Shaping a nanobody against a bacterial cupin

Our target is a bacterial protein containing a cupin type-2 domain. The site we are looking at is built mostly from strands and loops, and mixes charged side chains with aromatic and aliphatic ones.

Here is the target: MELPKVNLKEVPVQHQKWGDGRYDRKRRHVSVALGNTREKRHPFDVEFTVIAPGHYNCPHHAHSRMSEFFIVVSGQGRVERNDDVFEIGPGDCFIQHSGTFHHILNTSETEELSFYIIADEVDGCELTINRP

And here is the starting binder, a 121-residue nanobody: QVQLQESGGGLVQAGGSLRLSCAASGTELYIEDVGWYRQAPGKEREFVAAIDHRGDTLYADSVKGRFTISRDNAKNTVYLQMNSLKPEDTAVYYCAVIPFIDEDLEDPDYWGQGTQVTVSS

Structure prediction before any mutation:
Amino acid sequence: MELPKVNLKEVPVQHQKWGDGRYDRKRRHVSVALGNTREKRHPFDVEFTVIAPGHYNCPHHAHSRMSEFFIVVSGQGRVERNDDVFEIGPGDCFIQHSGTFHHILNTSETEELSFYIIADEVDGCELTINRP
Amino acid sequence: QVQLQESGGGLVQAGGSLRLSCAASGTELYIEDVGWYRQAPGKEREFVAAIDHRGDTLYADSVKGRFTISRDNAKNTVYLQMNSLKPEDTAVYYCAVIPFIDEDLEDPDYWGQGTQVTVSS
């Protein structure tokens, strides 16, 4: 299952819709396509995520051990990070350190918001949701 | 449209074994986080086991060491091997695609219809 490369077009799309229509995202698990498994763990996990217009990525939450680095590719959004709120657009980079509550909204009514997420691979990470 | 179909339930004596299957259409299960849940009469649905897209597994304490979740990617199927069954394992078992793993699963859109497991004493 180890490939030298993949193109995003060839990575299967995981389309997730839940929360009574609050969340609508499409994920491509790039690292899984490149052979990231429990038995041959990569040092980090990479996905490409596309959020539908007007939707959140997922509930407002924090990871106890995992940190996530984001690279915005297209669209517009808003990030709530602990008590901070900031806008994001193409080329913006930010990191969610472990323990940071965060919430990402696609603020466009018509355009998708897309970004890569690069997370360190850690064991025993717990997820805490404090609000939708 | 993702559709899930459980099978493999039935009546079994305490101490026996069953293997449940969850077959999917409309998605590739190896990229999904998949869980097994159960609901006994008069009780709330409870988490049993999950396998994530990387192959990591998680089990409820009540089933650790007795149940094993696994995946056959070629058949697009997730299994729950249930050994050393007890009467308290009696329930309808559901598989589900889990959009966001947390300590409580709220309301996944992709449940199967369920399969009855009955363990007689």

All the structures and binding effects here are computed rather than measured. Numbering runs sequentially along each chain, with no antibody scheme. Each round changes the best design so far, which we call the parent.

We begin with leucine in place of Arg54, in CDR2, and arginine in place of Ile101, in CDR3. The model reports essentially unaltered binding. Leucine gives up a salt bridge to the target's Glu121, but escapes the like charge of its Arg41, still lies against its Asp45 and keeps a backbone hydrogen bond to its Arg38. Losses and gains may cancel. Position 101 only grazes target Leu127 either way, and the parent stays.

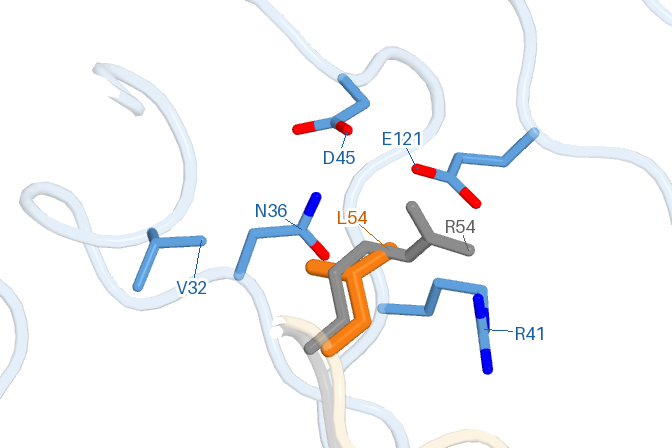
Leucine in place of Arg54 near target Arg41, Asp45 and Glu121, with the old side chain gray, the new one orange and target residues blue. Only one of the repeated predictions is pictured each time, with dashes for its possible hydrogen bonds; some don't hold up in repeat predictions, and the text doesn't count them.

Next come serine in place of Arg54 and proline in place of Gly55. Predicted affinity trails the parent's. Both residues merely brush target Arg38, position 54 loses its former contacts, and the binder's Asp56 loses its salt bridge to target Arg41.

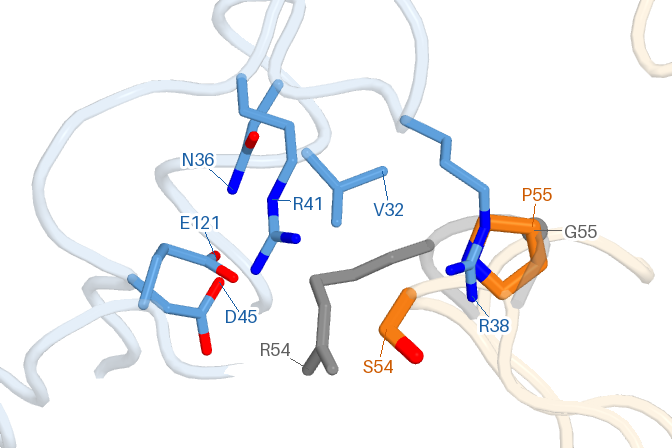
Serine in place of Arg54 and proline in place of Gly55, near target Arg38 and Arg41.

Round three tries serine in place of Arg54 alone. This variant is predicted to bind more weakly than the parent. It has no reliable pose, but since leucine was tolerated, serine may be too small to make up for the lost salt bridge by packing.

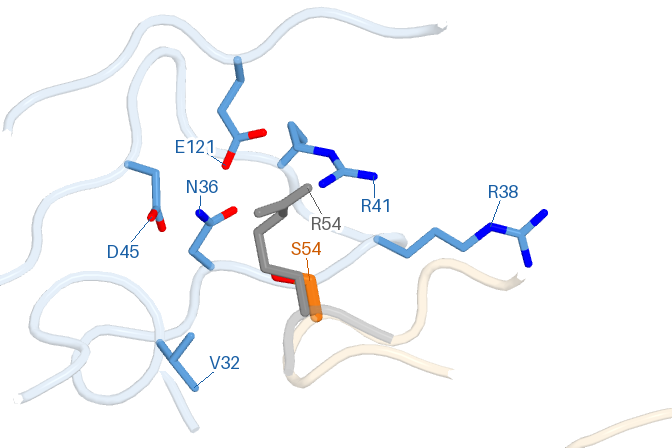
Serine in place of Arg54, laid onto the parent's pose near target Asp45 and Glu121.

Now take glutamate in place of both His53, in CDR2, and Asp109, in CDR3. The pair underperforms the parent by a wide computed margin. His53 rested against target His29, while Asp109 hardly reached the target. The variant cannot be placed confidently, so repulsion between Glu53 and the target's nearby Asp45 and Glu47 is only a guess.

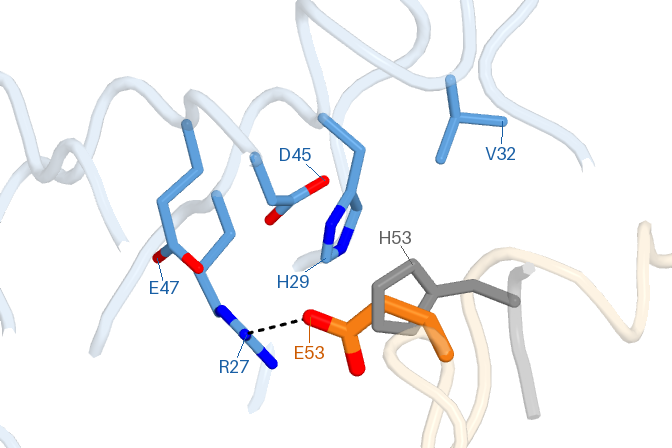
Glutamate in place of His53, near target His29, Asp45 and Glu47.

Serine in place of Ile31, in CDR1: a better predicted binder, and our new parent. Serine keeps the backbone hydrogen bond to target Gln14, but trades packing on the target's Pro12 and Gln14 for its His29. The pose shifts. The binder's His53 now hydrogen-bonds to target Arg27, and its Arg54 leaves target Arg38 and Arg41 and gains salt bridges to Asp45 and Glu47. The benefit probably comes from this reseating.

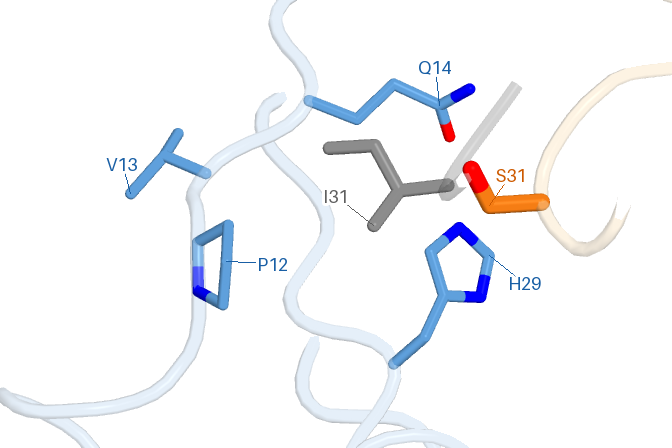
Serine in place of Ile31, near target Pro12, Gln14 and His29.

Round six puts leucine in place of Tyr59 in CDR2, with isoleucine in place of Pro99 and tyrosine in place of Asp102 in CDR3. The model reports severely impaired binding, with no dependable pose. In the parent, Pro99 lies against target Trp18 and its backbone hydrogen-bonds to target Gln16 and Arg25, while Asp102 meets target Ile129. Disturbing that loop could be costly, but we cannot single out one change.

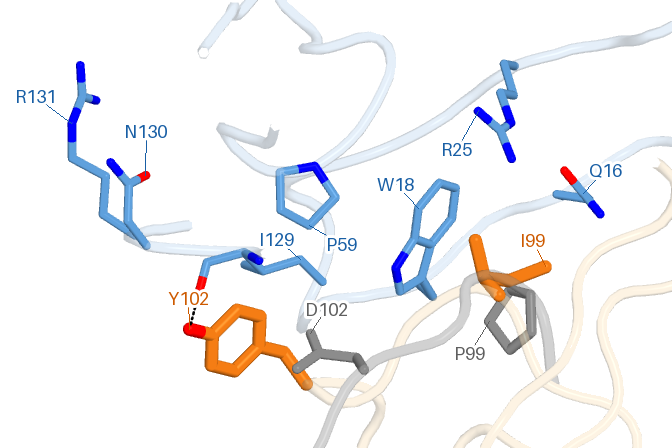
Isoleucine in place of Pro99 and tyrosine in place of Asp102, near target Trp18, Arg25 and Ile129.

Then we have isoleucine in place of Ser31, glutamate in place of Gly55 and serine in place of Asp56. Predicted affinity exceeds the parent's, and all three carry forward. The restored isoleucine now covers target His29 and Val32, so this pose does not seem to need serine there. In CDR2, Glu55 adds a salt bridge to target Arg38, while Ser56 stays against target Cys125 but loses aspartate's hydrogen bond to target His63. The charge pair and hydrophobic packing may both contribute.

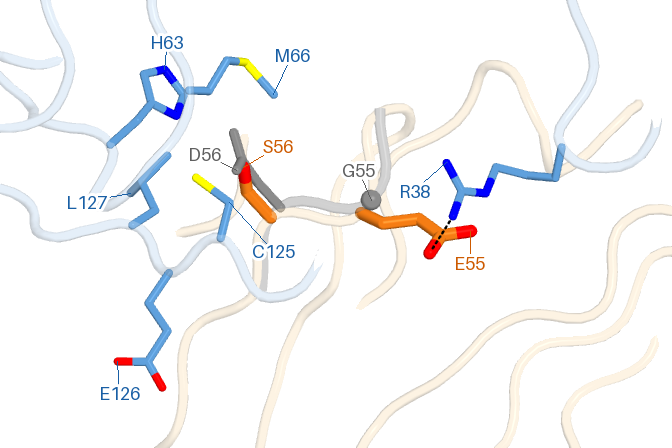
Serine in place of Asp56 and glutamate in place of Gly55, near target Arg38, His63 and Cys125.

Round eight puts isoleucine in place of both Ser56 and Pro99. This is a far weaker binder in the model, with no trustworthy pose. A branched side chain might crowd target Cys125, or losing proline's ring might loosen the loop against target Trp18.

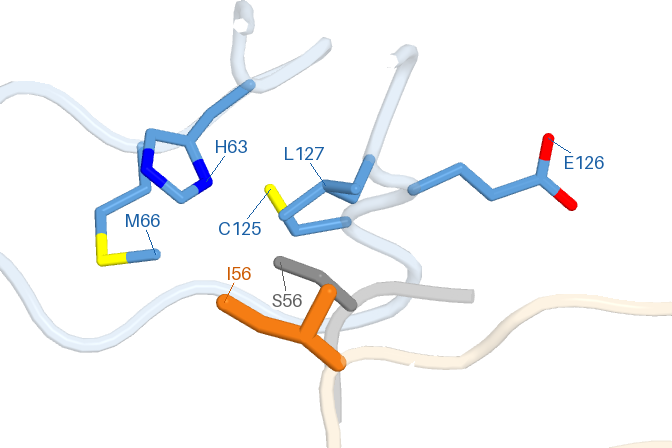
Isoleucine in place of Ser56, near target His63, Met66 and Cys125.

Now consider tyrosine in place of Leu58, histidine in place of Pro99 and glutamate in place of Phe100. The set is predicted to underperform the parent badly. Phe100 sat among the target's Trp18, Cys58, Pro59, His61, Leu127 and Ile129. Glutamate keeps only Leu127 and pairs with target Arg25, apparently a poor exchange for filling a largely hydrophobic pocket. His99 loses proline's backbone hydrogen bonds, Tyr58 finds no lasting contact, and the shifted pose takes CDR1 off target Val32.

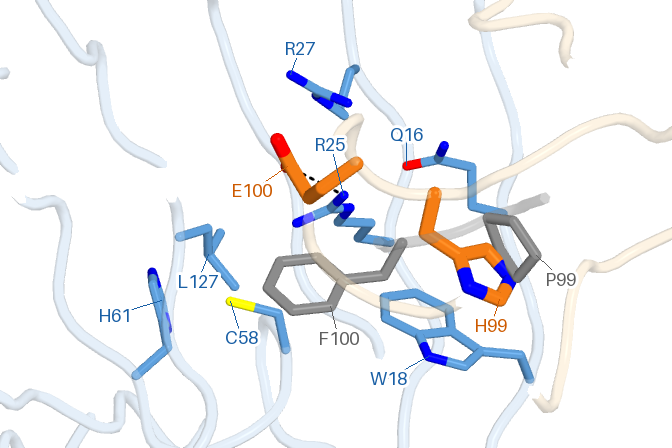
Glutamate in place of Phe100 and histidine in place of Pro99, near target Trp18, Arg25 and Leu127.

Serine in place of Asp102 and alanine in place of Pro108, both in CDR3: a better predicted binder, which becomes the parent. Serine has less contact with target Ile129 than aspartate had, and position 108 has no steady partner before or after. The contacts do not explain this gain.

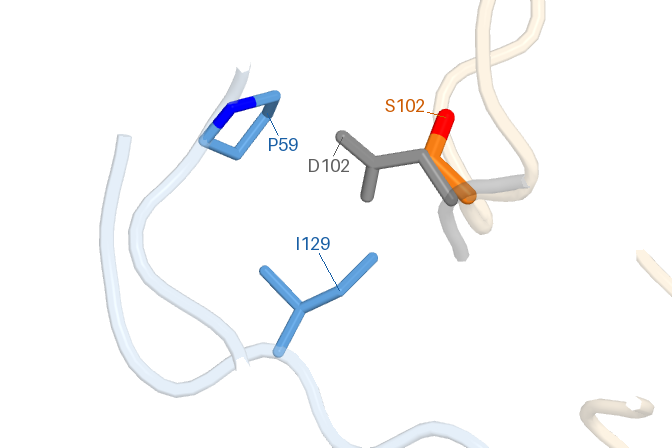
Serine in place of Asp102, near target Pro59 and Ile129.

Round eleven brings tryptophan in place of Tyr30, in CDR1, and proline in place of Arg54. Modelled binding is greatly impaired. By now Arg54 forms salt bridges with the target's Asp45, Glu47 and Glu68, and proline keeps only a contact with its Met66. Tryptophan leaves target Val32 for the loop from Asn36 to Arg38, and the binder's Ile31 loses its backbone bond to target Gln14. Abandoning the acidic cluster is a likely cost, though the two changes are not separated.

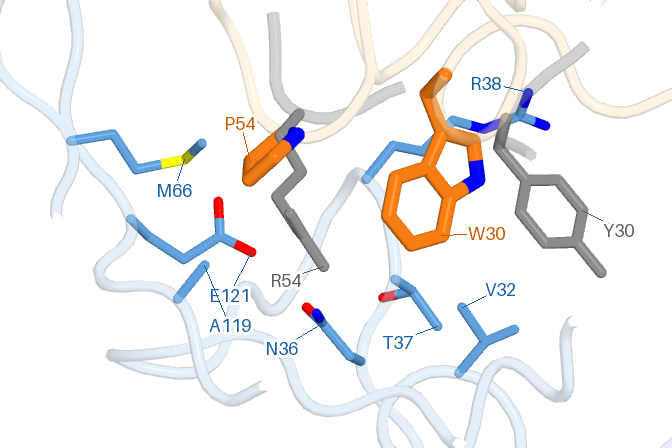
Proline in place of Arg54 and tryptophan in place of Tyr30, near target Val32, Arg38 and Met66.

We return to arginine in place of Ile101, this time alone. Expected affinity falls below the parent's. Both side chains lie against target Leu127, which presumably prefers a hydrophobic neighbour. In round one this position scarcely reached it, which may be why no cost showed then.

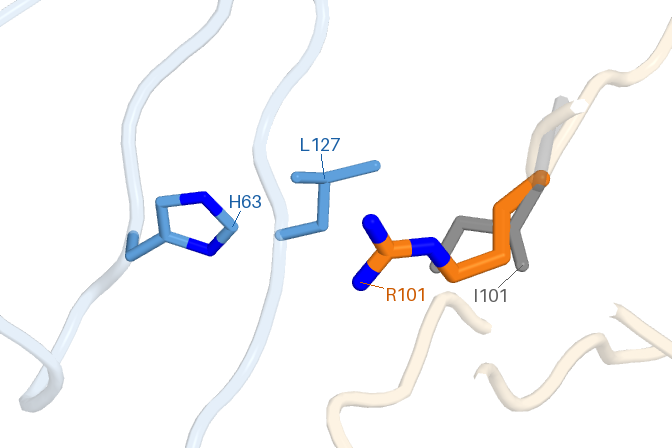
Arginine in place of Ile101, near target His63 and Leu127.

Next are isoleucine in place of Thr57, in CDR2, and methionine in place of Phe100. Set against the parent, this is a weaker predicted binder. Position 57 keeps its backbone pairing with target Cys125 but loses that with Leu127. Methionine reaches most of phenylalanine's pocket but misses target Ile129, suggesting that a flexible chain fills it less well than a ring.

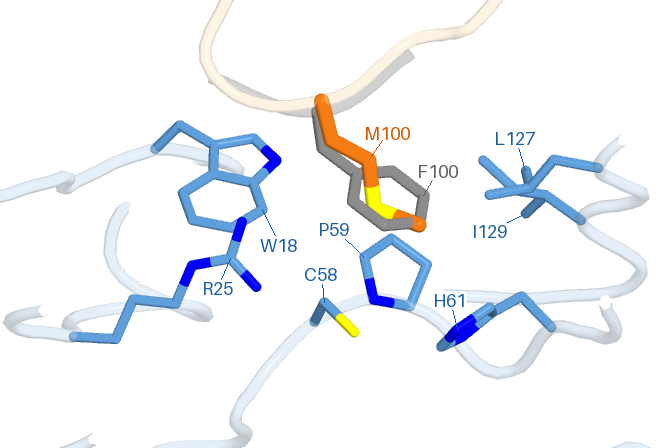
Methionine in place of Phe100, near target Trp18, His61, Leu127 and Ile129.

Round fourteen puts glycine in place of Ser102. It roughly matches the parent in the model, so serine stays. Either residue only skims target Ile129, and the serine side chain seems to add little.

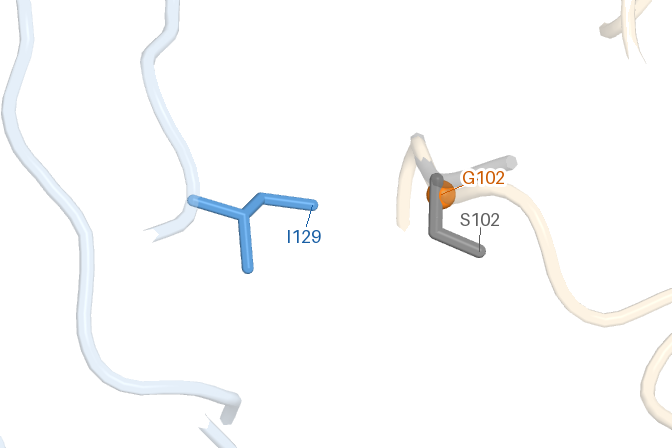
Glycine in place of Ser102, near target Ile129.

Isoleucine in place of Thr57 with alanine in place of Pro99: a worse predicted binder. This time position 57 keeps its backbone bonds. Alanine still meets target Trp18, but loses the packing on target Gln16 and the hydrogen bond to target Arg25. The binder's Asp107 also lets go of the backbone of target Gly19. That hints that proline holds CDR3 in shape, although it is never changed alone.

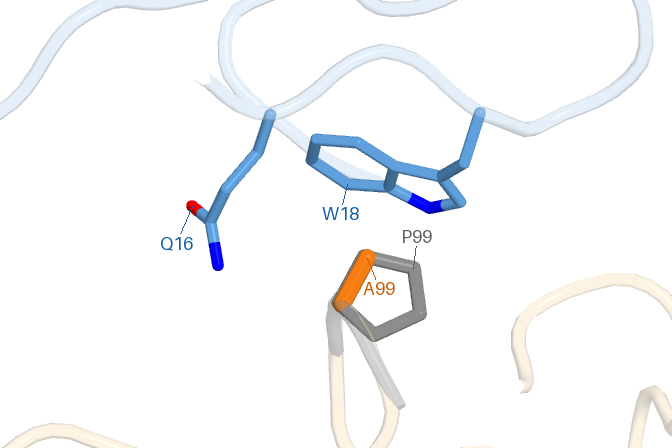
Alanine in place of Pro99, near target Gln16 and Trp18.

Now take isoleucine in place of Tyr30 and proline in place of Glu103, in CDR3. The model reports improved binding, and both are kept. Isoleucine sits on target Val32 as tyrosine did, and proline just reaches target Ile129, where glutamate had no stable contact. A neater hydrophobic fit or a stiffer loop could help, but the contacts do not settle it.

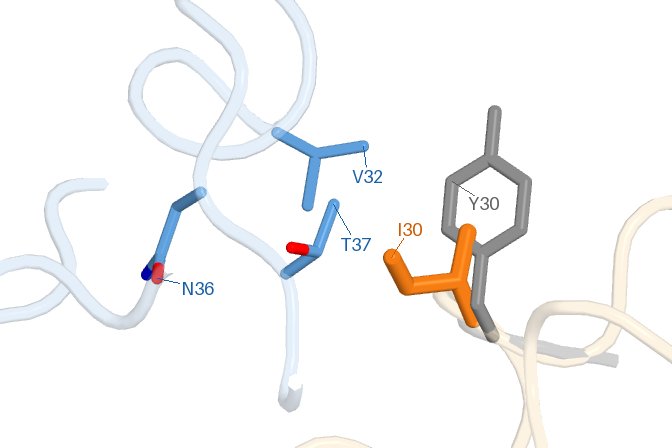
Isoleucine in place of Tyr30, near target Val32, Asn36 and Thr37.

That gives us the best design overall, with a confidently modelled interface and far better predicted binding than the start: QVQLQESGGGLVQAGGSLRLSCAASGTELIIEDVGWYRQAPGKEREFVAAIDHRESTLYADSVKGRFTISRDNAKNTVYLQMNSLKPEDTAVYYCAVIPFISPDLEDADYWGQGTQVTVSS

Relative to the start, it carries Ile30, Glu55, Ser56, Ser102, Pro103 and Ala108.

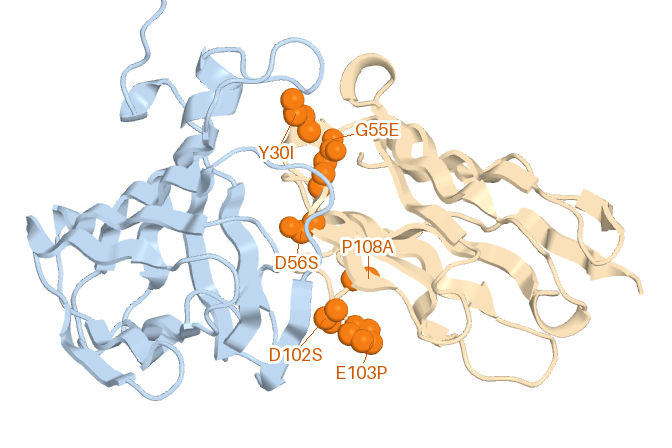
The whole final complex, with the target pale blue, the binder pale orange and side chains that differ from the start as orange spheres.

So what does this target want? In CDR2, the predictions favor arginine at 54, facing the target's Asp45, Glu47 and Glu68. They favor designs with glutamate at 55 beside target Arg38, a small residue at 56, and threonine at 57 pairing its backbone with target Cys125 and Leu127. In CDR3, they favor proline at 99 against target Trp18, phenylalanine at 100 in the hydrophobic pocket, an aliphatic side chain at 101 and a small one at 102. In CDR1, they favor aliphatic residues at 30 and 31 over target Val32, with the backbone bond to target Gln14 intact.

They argue against serine at 54 and arginine at 101, each tested alone. Less certainly, because these came in combinations, they argue against proline at 54, an acid at 53 or 100, and replacing Pro99.